# Interface mutations in a minibinder against a Bacteroidales beta-hydroxyacyl-ACP dehydratase

The starting design was a 72-residue minibinder that laid three strands and its second helix against a beta-hydroxyacyl-ACP dehydratase from Bacteroidales.

Target sequence: MNWENNFYRIIQVAEGENGFNSTVELMEKHPIYEGHFPFEPIVPGVCTLAIIRSCLSVYSDKNISFSKIKECKFISVIKPKAGLLISIDITFLKENTISAIVYNNDKTVLKLKATIK

Starting design: QFSDYYYAEIIKYENGYIILFYDKEGRLSESPPGDSKTYEEDIKKVKELYKKNGLNPEIFDLILKINDELLQ

Folding the sequences together gives this model.
Amino acid sequence: MNWENNFYRIIQVAEGENGFNSTVELMEKHPIYEGHFPFEPIVPGVCTLAIIRSCLSVYSDKNISFSKIKECKFISVIKPKAGLLISIDITFLKENTISAIVYNNDKTVLKLKATIK
Amino acid sequence: QFSDYYYAEIIKYENGYIILFYDKEGRLSESPPGDSKTYEEDIKKVKELYKKNGLNPEIFDLILKINDELLQ
Repeated sequence: MNWENNFYRIIQVAEGENGFNSTVELMEKHPIYEGHFPFEPIVPGVCTLAIIRSCLSVYSDKNISFSKIKECKFISVIKPKAGLLISIDITFLKENTISAIVYNNDKTVLKLKATIK
Repeated sequence: QFSDYYYAEIIKYENGYIILFYDKEGRLSESPPGDSKTYEEDIKKVKELYKKNGLNPEIFDLILKINDELLQ
């Protein structure tokens, strides 16, 4: 089963000076949340990383994958609700490296540094 | 140490992994990086935590599968 179906939707990808910003809608009803967690939906950390990869692929118009995760900091949980928008700031660095910062209502929830291929 | 938490999630990357821990209040904490020498034991410990707390271990396996797909 493709877990990405009905999990999120990329609303906008806006080019910036040395990167881009992506606006992503999260959907609160999904089979994953039956197990993560039965008492309250919380976005799995791996799913947030997959959304970042998807935004990179849309921006680059090609299939992007992570070849190496250099640093990853999960700062706080993301609790989906109908119409929730998260913001992802991508900065392109040297040696095919990206820096990503994920925001939920101006609060930083995740920081990533990774090489892409 | 695992027994102090309600849930856990393993995030793999090329040469290691981390563990995200969740308590019953939804508070998040993160392990120091692990490596291939400790990986299988930590997988077992997370599954044991799921069993102890009545959680479906199949969701843990799905999350690991999603993680594997990120690194392809």

On the binder's strands, E9 hydrogen-bonded to the backbone of target G45 and V46, while I11, I18, L20 and L28 gathered around target F74. Helix 2 covered target V46 and its surroundings. All structures were predictions, and effects on binding were inferred from their computed interface scores, not measured.

Each variant was made from the baseline, the best design up to that point, and compared with it. Residues are the binder's unless marked as the target's.

1. Y6->E/I11->E/Y13->A/I59->G replaced residues touching, in order, target F39, G45 and F74, I69, and G35. The modelled interface deteriorated sharply. E11 gained a hydrogen bond to the backbone of target V46 as E9 lost its own, and the other three positions kept little or no contact. The combined loss of nonpolar packing was a likely cause.

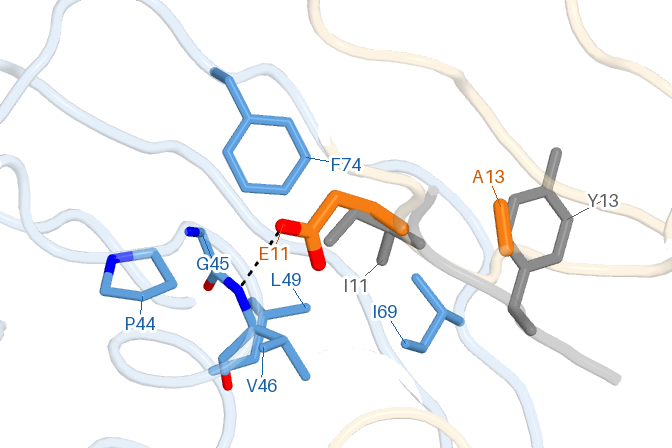
I11->E and Y13->A near target V46, I69 and F74, with old side chains gray, new ones orange and target residues blue. Dashes in these pictures mark polar contacts in a single prediction; the description keeps to bonds found in a majority of the models.

2. In E9->D/I11->K/E30->V/L71->I, the two glutamates had bonded to the target backbone, I11 had touched target G45 and F74, and L71 had grazed target F66. Predicted binding was much weaker. Neither D9 nor V30 kept those bonds, presumably because aspartate was too short and valine's side chain cannot hydrogen-bond. K11 also brought a charge against nonpolar target L49 and F74.

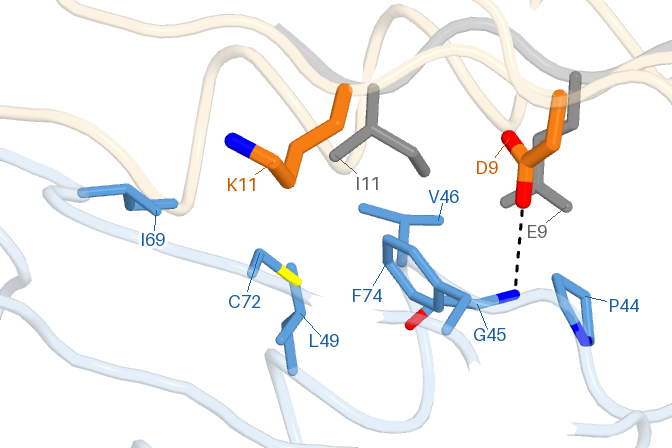
I11->K and E9->D beside target P44, G45, L49 and F74.

3. Y7->F/E9->R/E69->D/L71->K altered a tyrosine against target F37 and F39, the glutamate bonded to target G45 and V46, and two marginal helix contacts. The variant underperformed in silico. The pose shifted, R9 formed a salt bridge with target E40, and I11 left target G45 and F74. The new ion pair apparently did not make up for the lost anchoring.

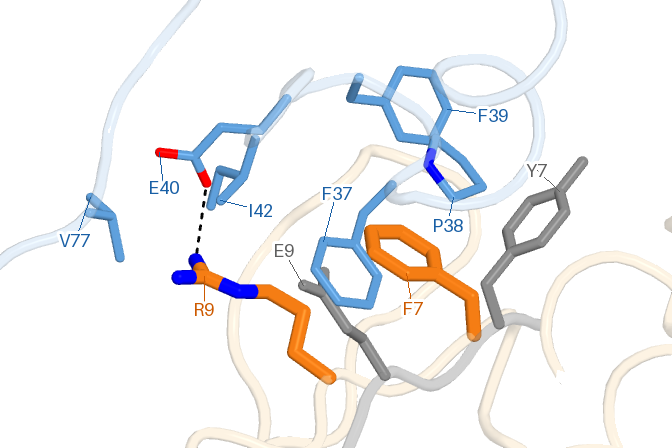
E9->R and Y7->F near target F37, F39 and E40, with the old binder superposed on the new pose.

4. E30->Q changed the strand 3 residue that hydrogen-bonded to the backbone of target F74. The modelled interface improved, and the variant became the baseline. Q30 bonded to the backbone of both target C72 and F74. An amide can donate as well as accept hydrogen bonds, which probably suited this exposed strand edge.

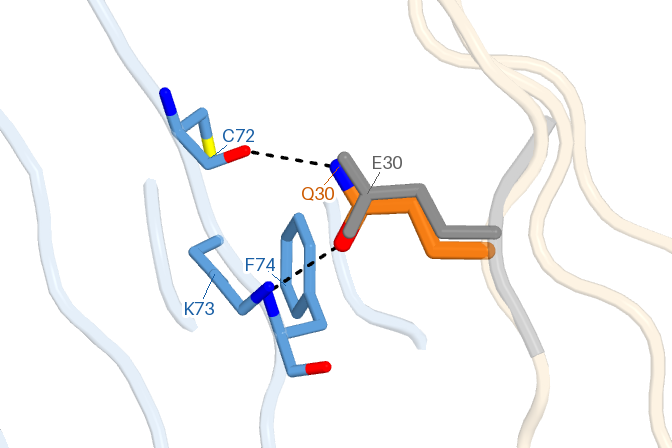
E30->Q alongside target C72, K73 and F74.

5. N67->V replaced a helix 2 asparagine resting against target V46. It was inferior by the score. Valine kept that contact and Y22 gained one with target H36, so the contacts did not explain the result; valine's low helix propensity may have contributed.

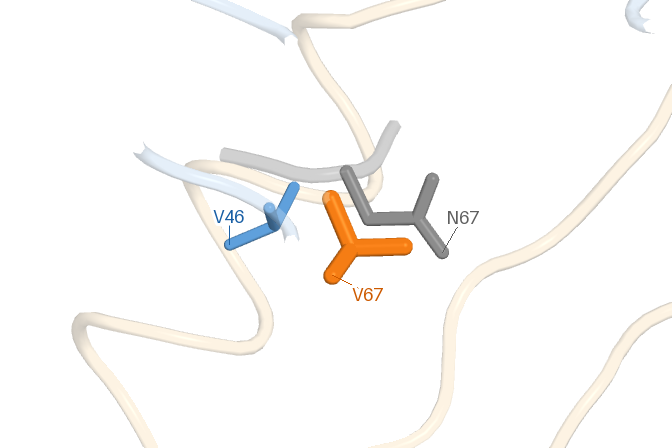
N67->V next to target V46.

6. L71->F enlarged a residue at the end of helix 2 that had only brushed target F66. Predicted binding was stronger, and the mutation joined Q30 in the baseline. F71 lay against target F66, S67 and I69, suggesting that the ring covered surface beyond leucine's reach. New hydrogen bonds also linked E9 to target H36 and the backbone of E14 to that of target S67.

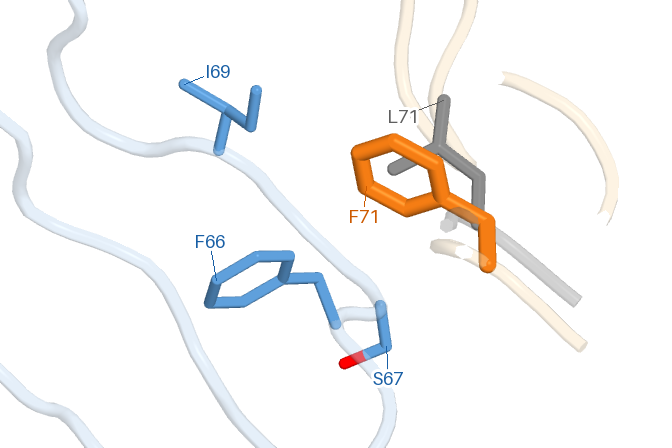
L71->F with target F66, S67 and I69.

7. Y13->L exchanged the loop tyrosine lying on target I69. This variant underperformed in silico. Leucine still touched target I69, but E14 lost its backbone bond to target S67 and N15 left target K68. The cost may have come from the surrounding loop settling differently.

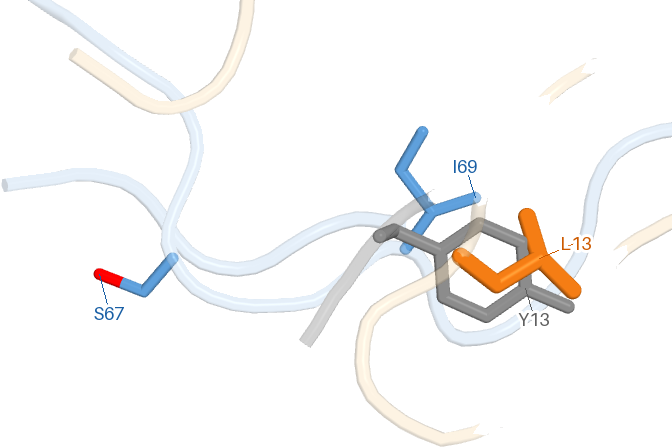
Y13->L near target S67 and I69.

8. L20->F put a ring in place of the strand 2 leucine contacting target F74. The modelled interface deteriorated. F20 retained that contact, while Y6 and Y7 lost target F37 and H36, respectively, and other contacts formed. The extra bulk plausibly nudged an already filled interface out of position.

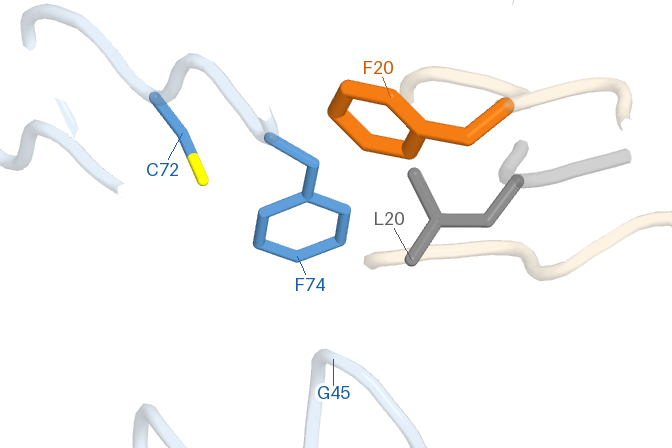
L20->F facing target G45, C72 and F74.

9. Y6->M/Y7->Q/E9->K/N67->Y changed two tyrosines on the target's H36–F39 loop, the glutamate bonded to target H36, G45 and V46, and an asparagine skimming target V46. The result was far inferior by the score. In a shifted pose, K9 touched target G45 and F74 but made none of the glutamate's bonds. As in variant 3, a positive residue at position 9 was a likely culprit, though it was not tested alone.

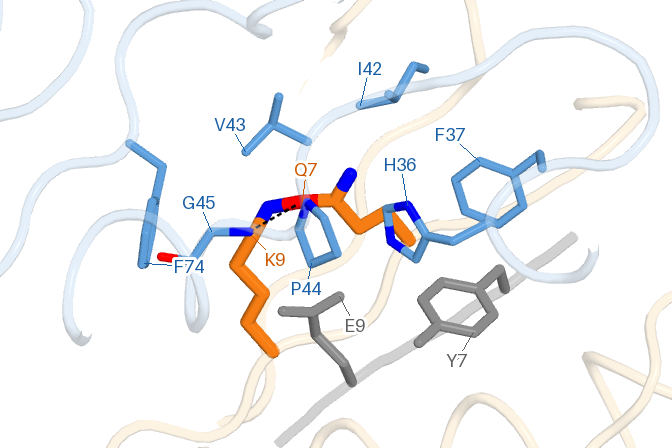
E9->K and Y7->Q near target H36, F37, G45 and F74.

10. I59->K introduced a charge where helix 2 met target G35. Predicted binding was essentially unchanged, and the baseline kept I59. K59 hydrogen-bonded to the backbone of target E34, while E9 lost its bond to target H36, so gains and losses may have cancelled.

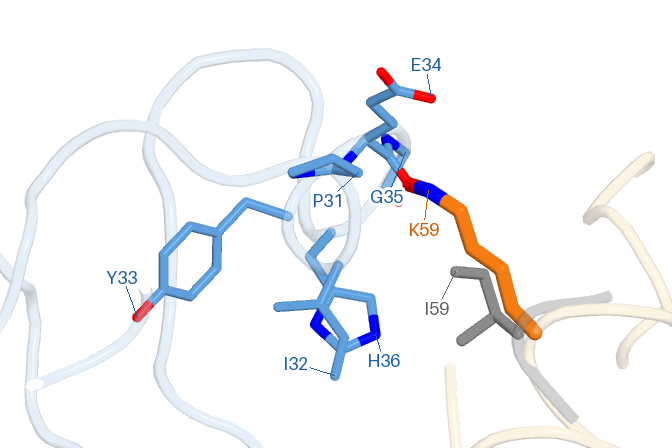
I59->K beside target I32, E34 and G35.

11. I11->M altered a strand 1 residue nestled among target G45, V46, L49 and F74. Predicted binding was weaker. Methionine kept these contacts except target G45, and E9 lost its bond to target V46. Branched, strand-favoring isoleucine probably held this region in place better than a flexible side chain.

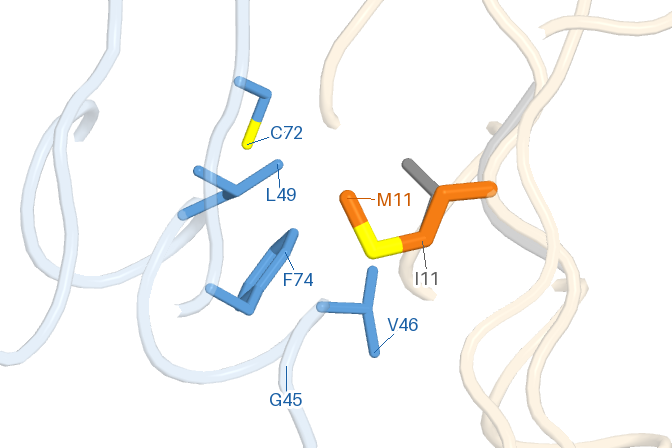
I11->M among target G45, V46, L49 and F74.

12. L28->V shortened a strand 3 side chain that touched target F74 and V77. It underperformed the baseline in silico. V28 contacted target S76 and V77 but no longer F74, which suggested that leucine's length was needed to reach the ring.

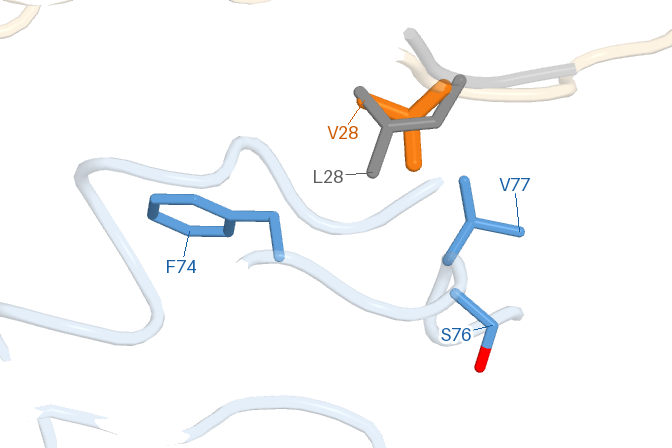
L28->V with target F74, S76 and V77.

13. Before Y7->F/E14->K/L70->D/F71->D, Y7 had touched target H36 and F37, E14 target S67 and K68, and the two helix residues a patch including target L49, A50, F66 and I69. The modelled interface deteriorated severely. D70 formed a salt bridge with target R53 but left the nonpolar surface, D71 made no lasting contact, and K14 sat near the like-charged target K117. Lost hydrophobic packing and repulsion could both have contributed.

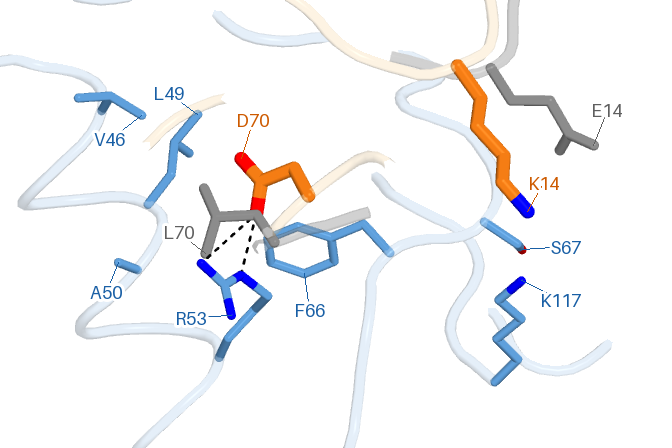
L70->D and E14->K near target L49, R53, F66 and K117.

14. Y22->F removed the hydroxyl from a strand 2 ring touching target H36, F37 and V77. The variant was comparable by the score and was not adopted. F22 stayed against target F37 and V77, so the ring seemed to matter more than its hydroxyl.

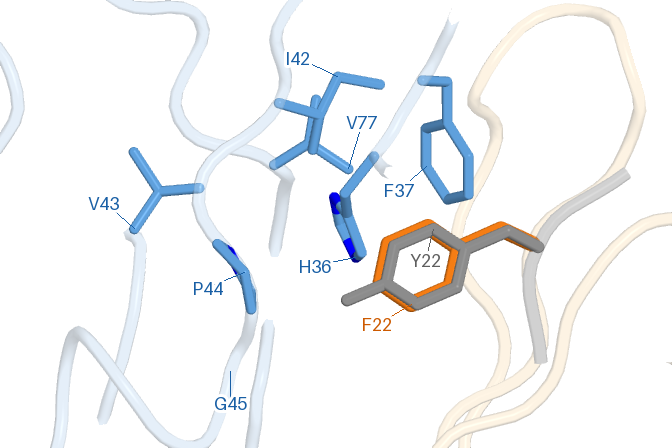
Y22->F beside target H36, F37 and V77.

15. Y13->M placed a flexible side chain at the loop position contacting target I69. By the score, it was inferior. M13 reached target I69 and E71, but the bonds from E9 to target H36 and from E14 to target S67 disappeared. As with leucine, replacing the ring in this baseline may have disturbed neighboring contacts.

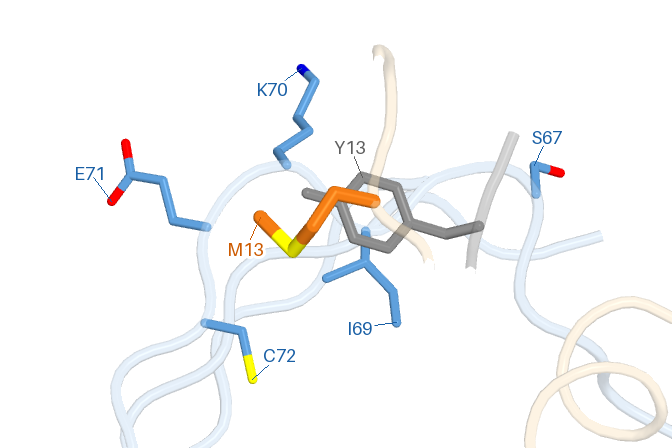
Y13->M near target S67, I69 and E71.

16. Y6->M/E14->D/Y22->Q/G26->V replaced two rings that shared target F37, the glutamate at target S67 and K68, and a glycine with only faint contacts. The variant underperformed greatly in silico. D14 formed a salt bridge with target K68 and V26 met target V77, but neither M6 nor Q22 held target F37. Losing that aromatic packing may have outweighed the gains.

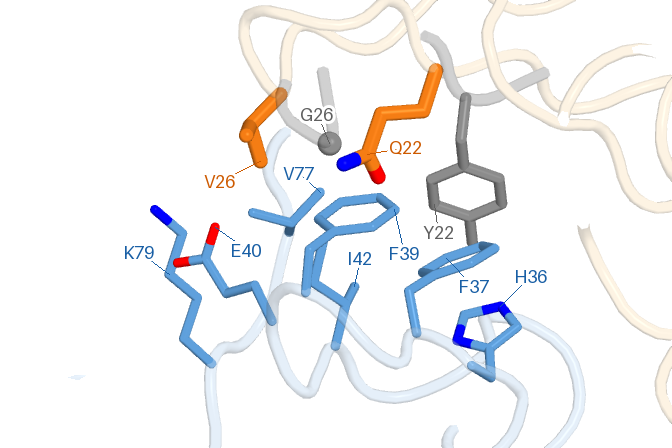
Y22->Q and G26->V near target F37, I42 and V77.

17. Y7->A/Y13->L/I63->L/N67->S replaced residues touching, in order, target H36 and F37, I69, P44 and V46, and, faintly, V46. Predicted binding was stronger, and all four mutations entered the baseline. A7 kept target F37, the other three kept their partners, and L55, I59 and L70 gained target P38, I32 and F66, respectively. Smaller side chains may have let the binder seat more closely, but no single mutation could be credited. Y13->L had been unfavorable alone, and the bond from E14 to target S67 was again lost, so neither that tyrosine nor that bond appeared essential.

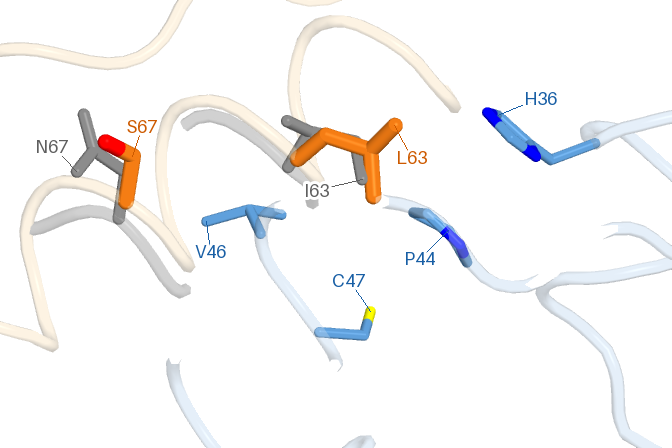
I63->L and N67->S beside target P44 and V46.

18. S29->Y enlarged a strand 3 residue that had no persistent contact with the target. The modelled interface was about as good as before, and S29 was retained. Tyrosine found no partner either, probably because this position pointed away from the interface, between the target-facing L28 and Q30.

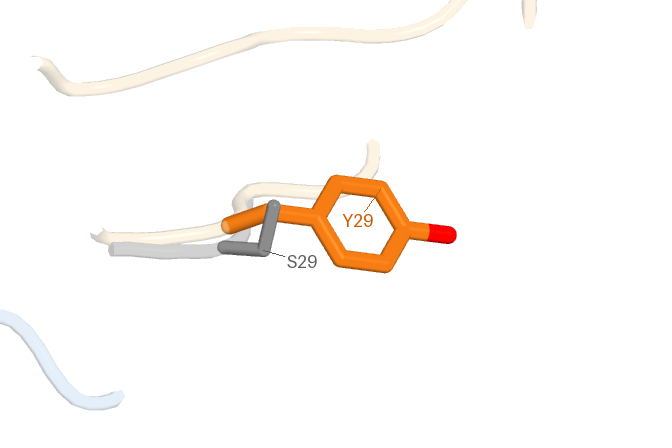
S29->Y, with no target residue near enough to be drawn.

The best design overall was variant 17, which carried Y7->A/Y13->L/E30->Q/I63->L/N67->S/L71->F and far outperformed the starting design in silico. Its interface was predicted with confidence.

Final design: QFSDYYAAEIIKLENGYIILFYDKEGRLSQSPPGDSKTYEEDIKKVKELYKKNGLNPEIFDLLLKISDELFQ

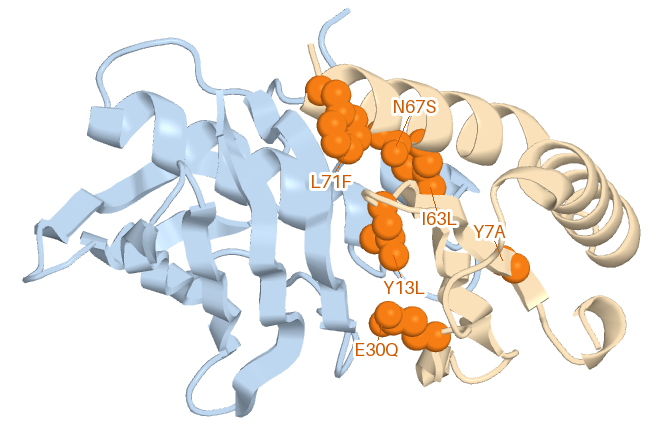
The final complex, with the target pale blue, the binder pale orange and side chains that differ from the start as orange spheres.

The predictions favored a binder that paired polar side chains with the target's exposed backbone: glutamate at position 9 for target G45 and V46, and glutamine at 30 for target C72 and F74. Around target F74 they favored closely fitted aliphatic residues, with I11, L20 and L28 each preferred to the single substitution tried. Aromatic residues at 6 and 22 covered target F37, although the hydroxyl at 22 was dispensable. On helix 2, nonpolar residues at 63 and 66 covered target V46, while L70 and a phenylalanine at 71 engaged the patch around target F66.

Positions 29 and 59 tolerated the changes tried, and smaller residues at 7, 13 and 67 were favored in combination. The predictions disfavored valine at 67, as well as combinations that shortened E9 or reversed its charge, removed the ring at 6, or put charges at 11, 70 or 71, even when a new salt bridge formed.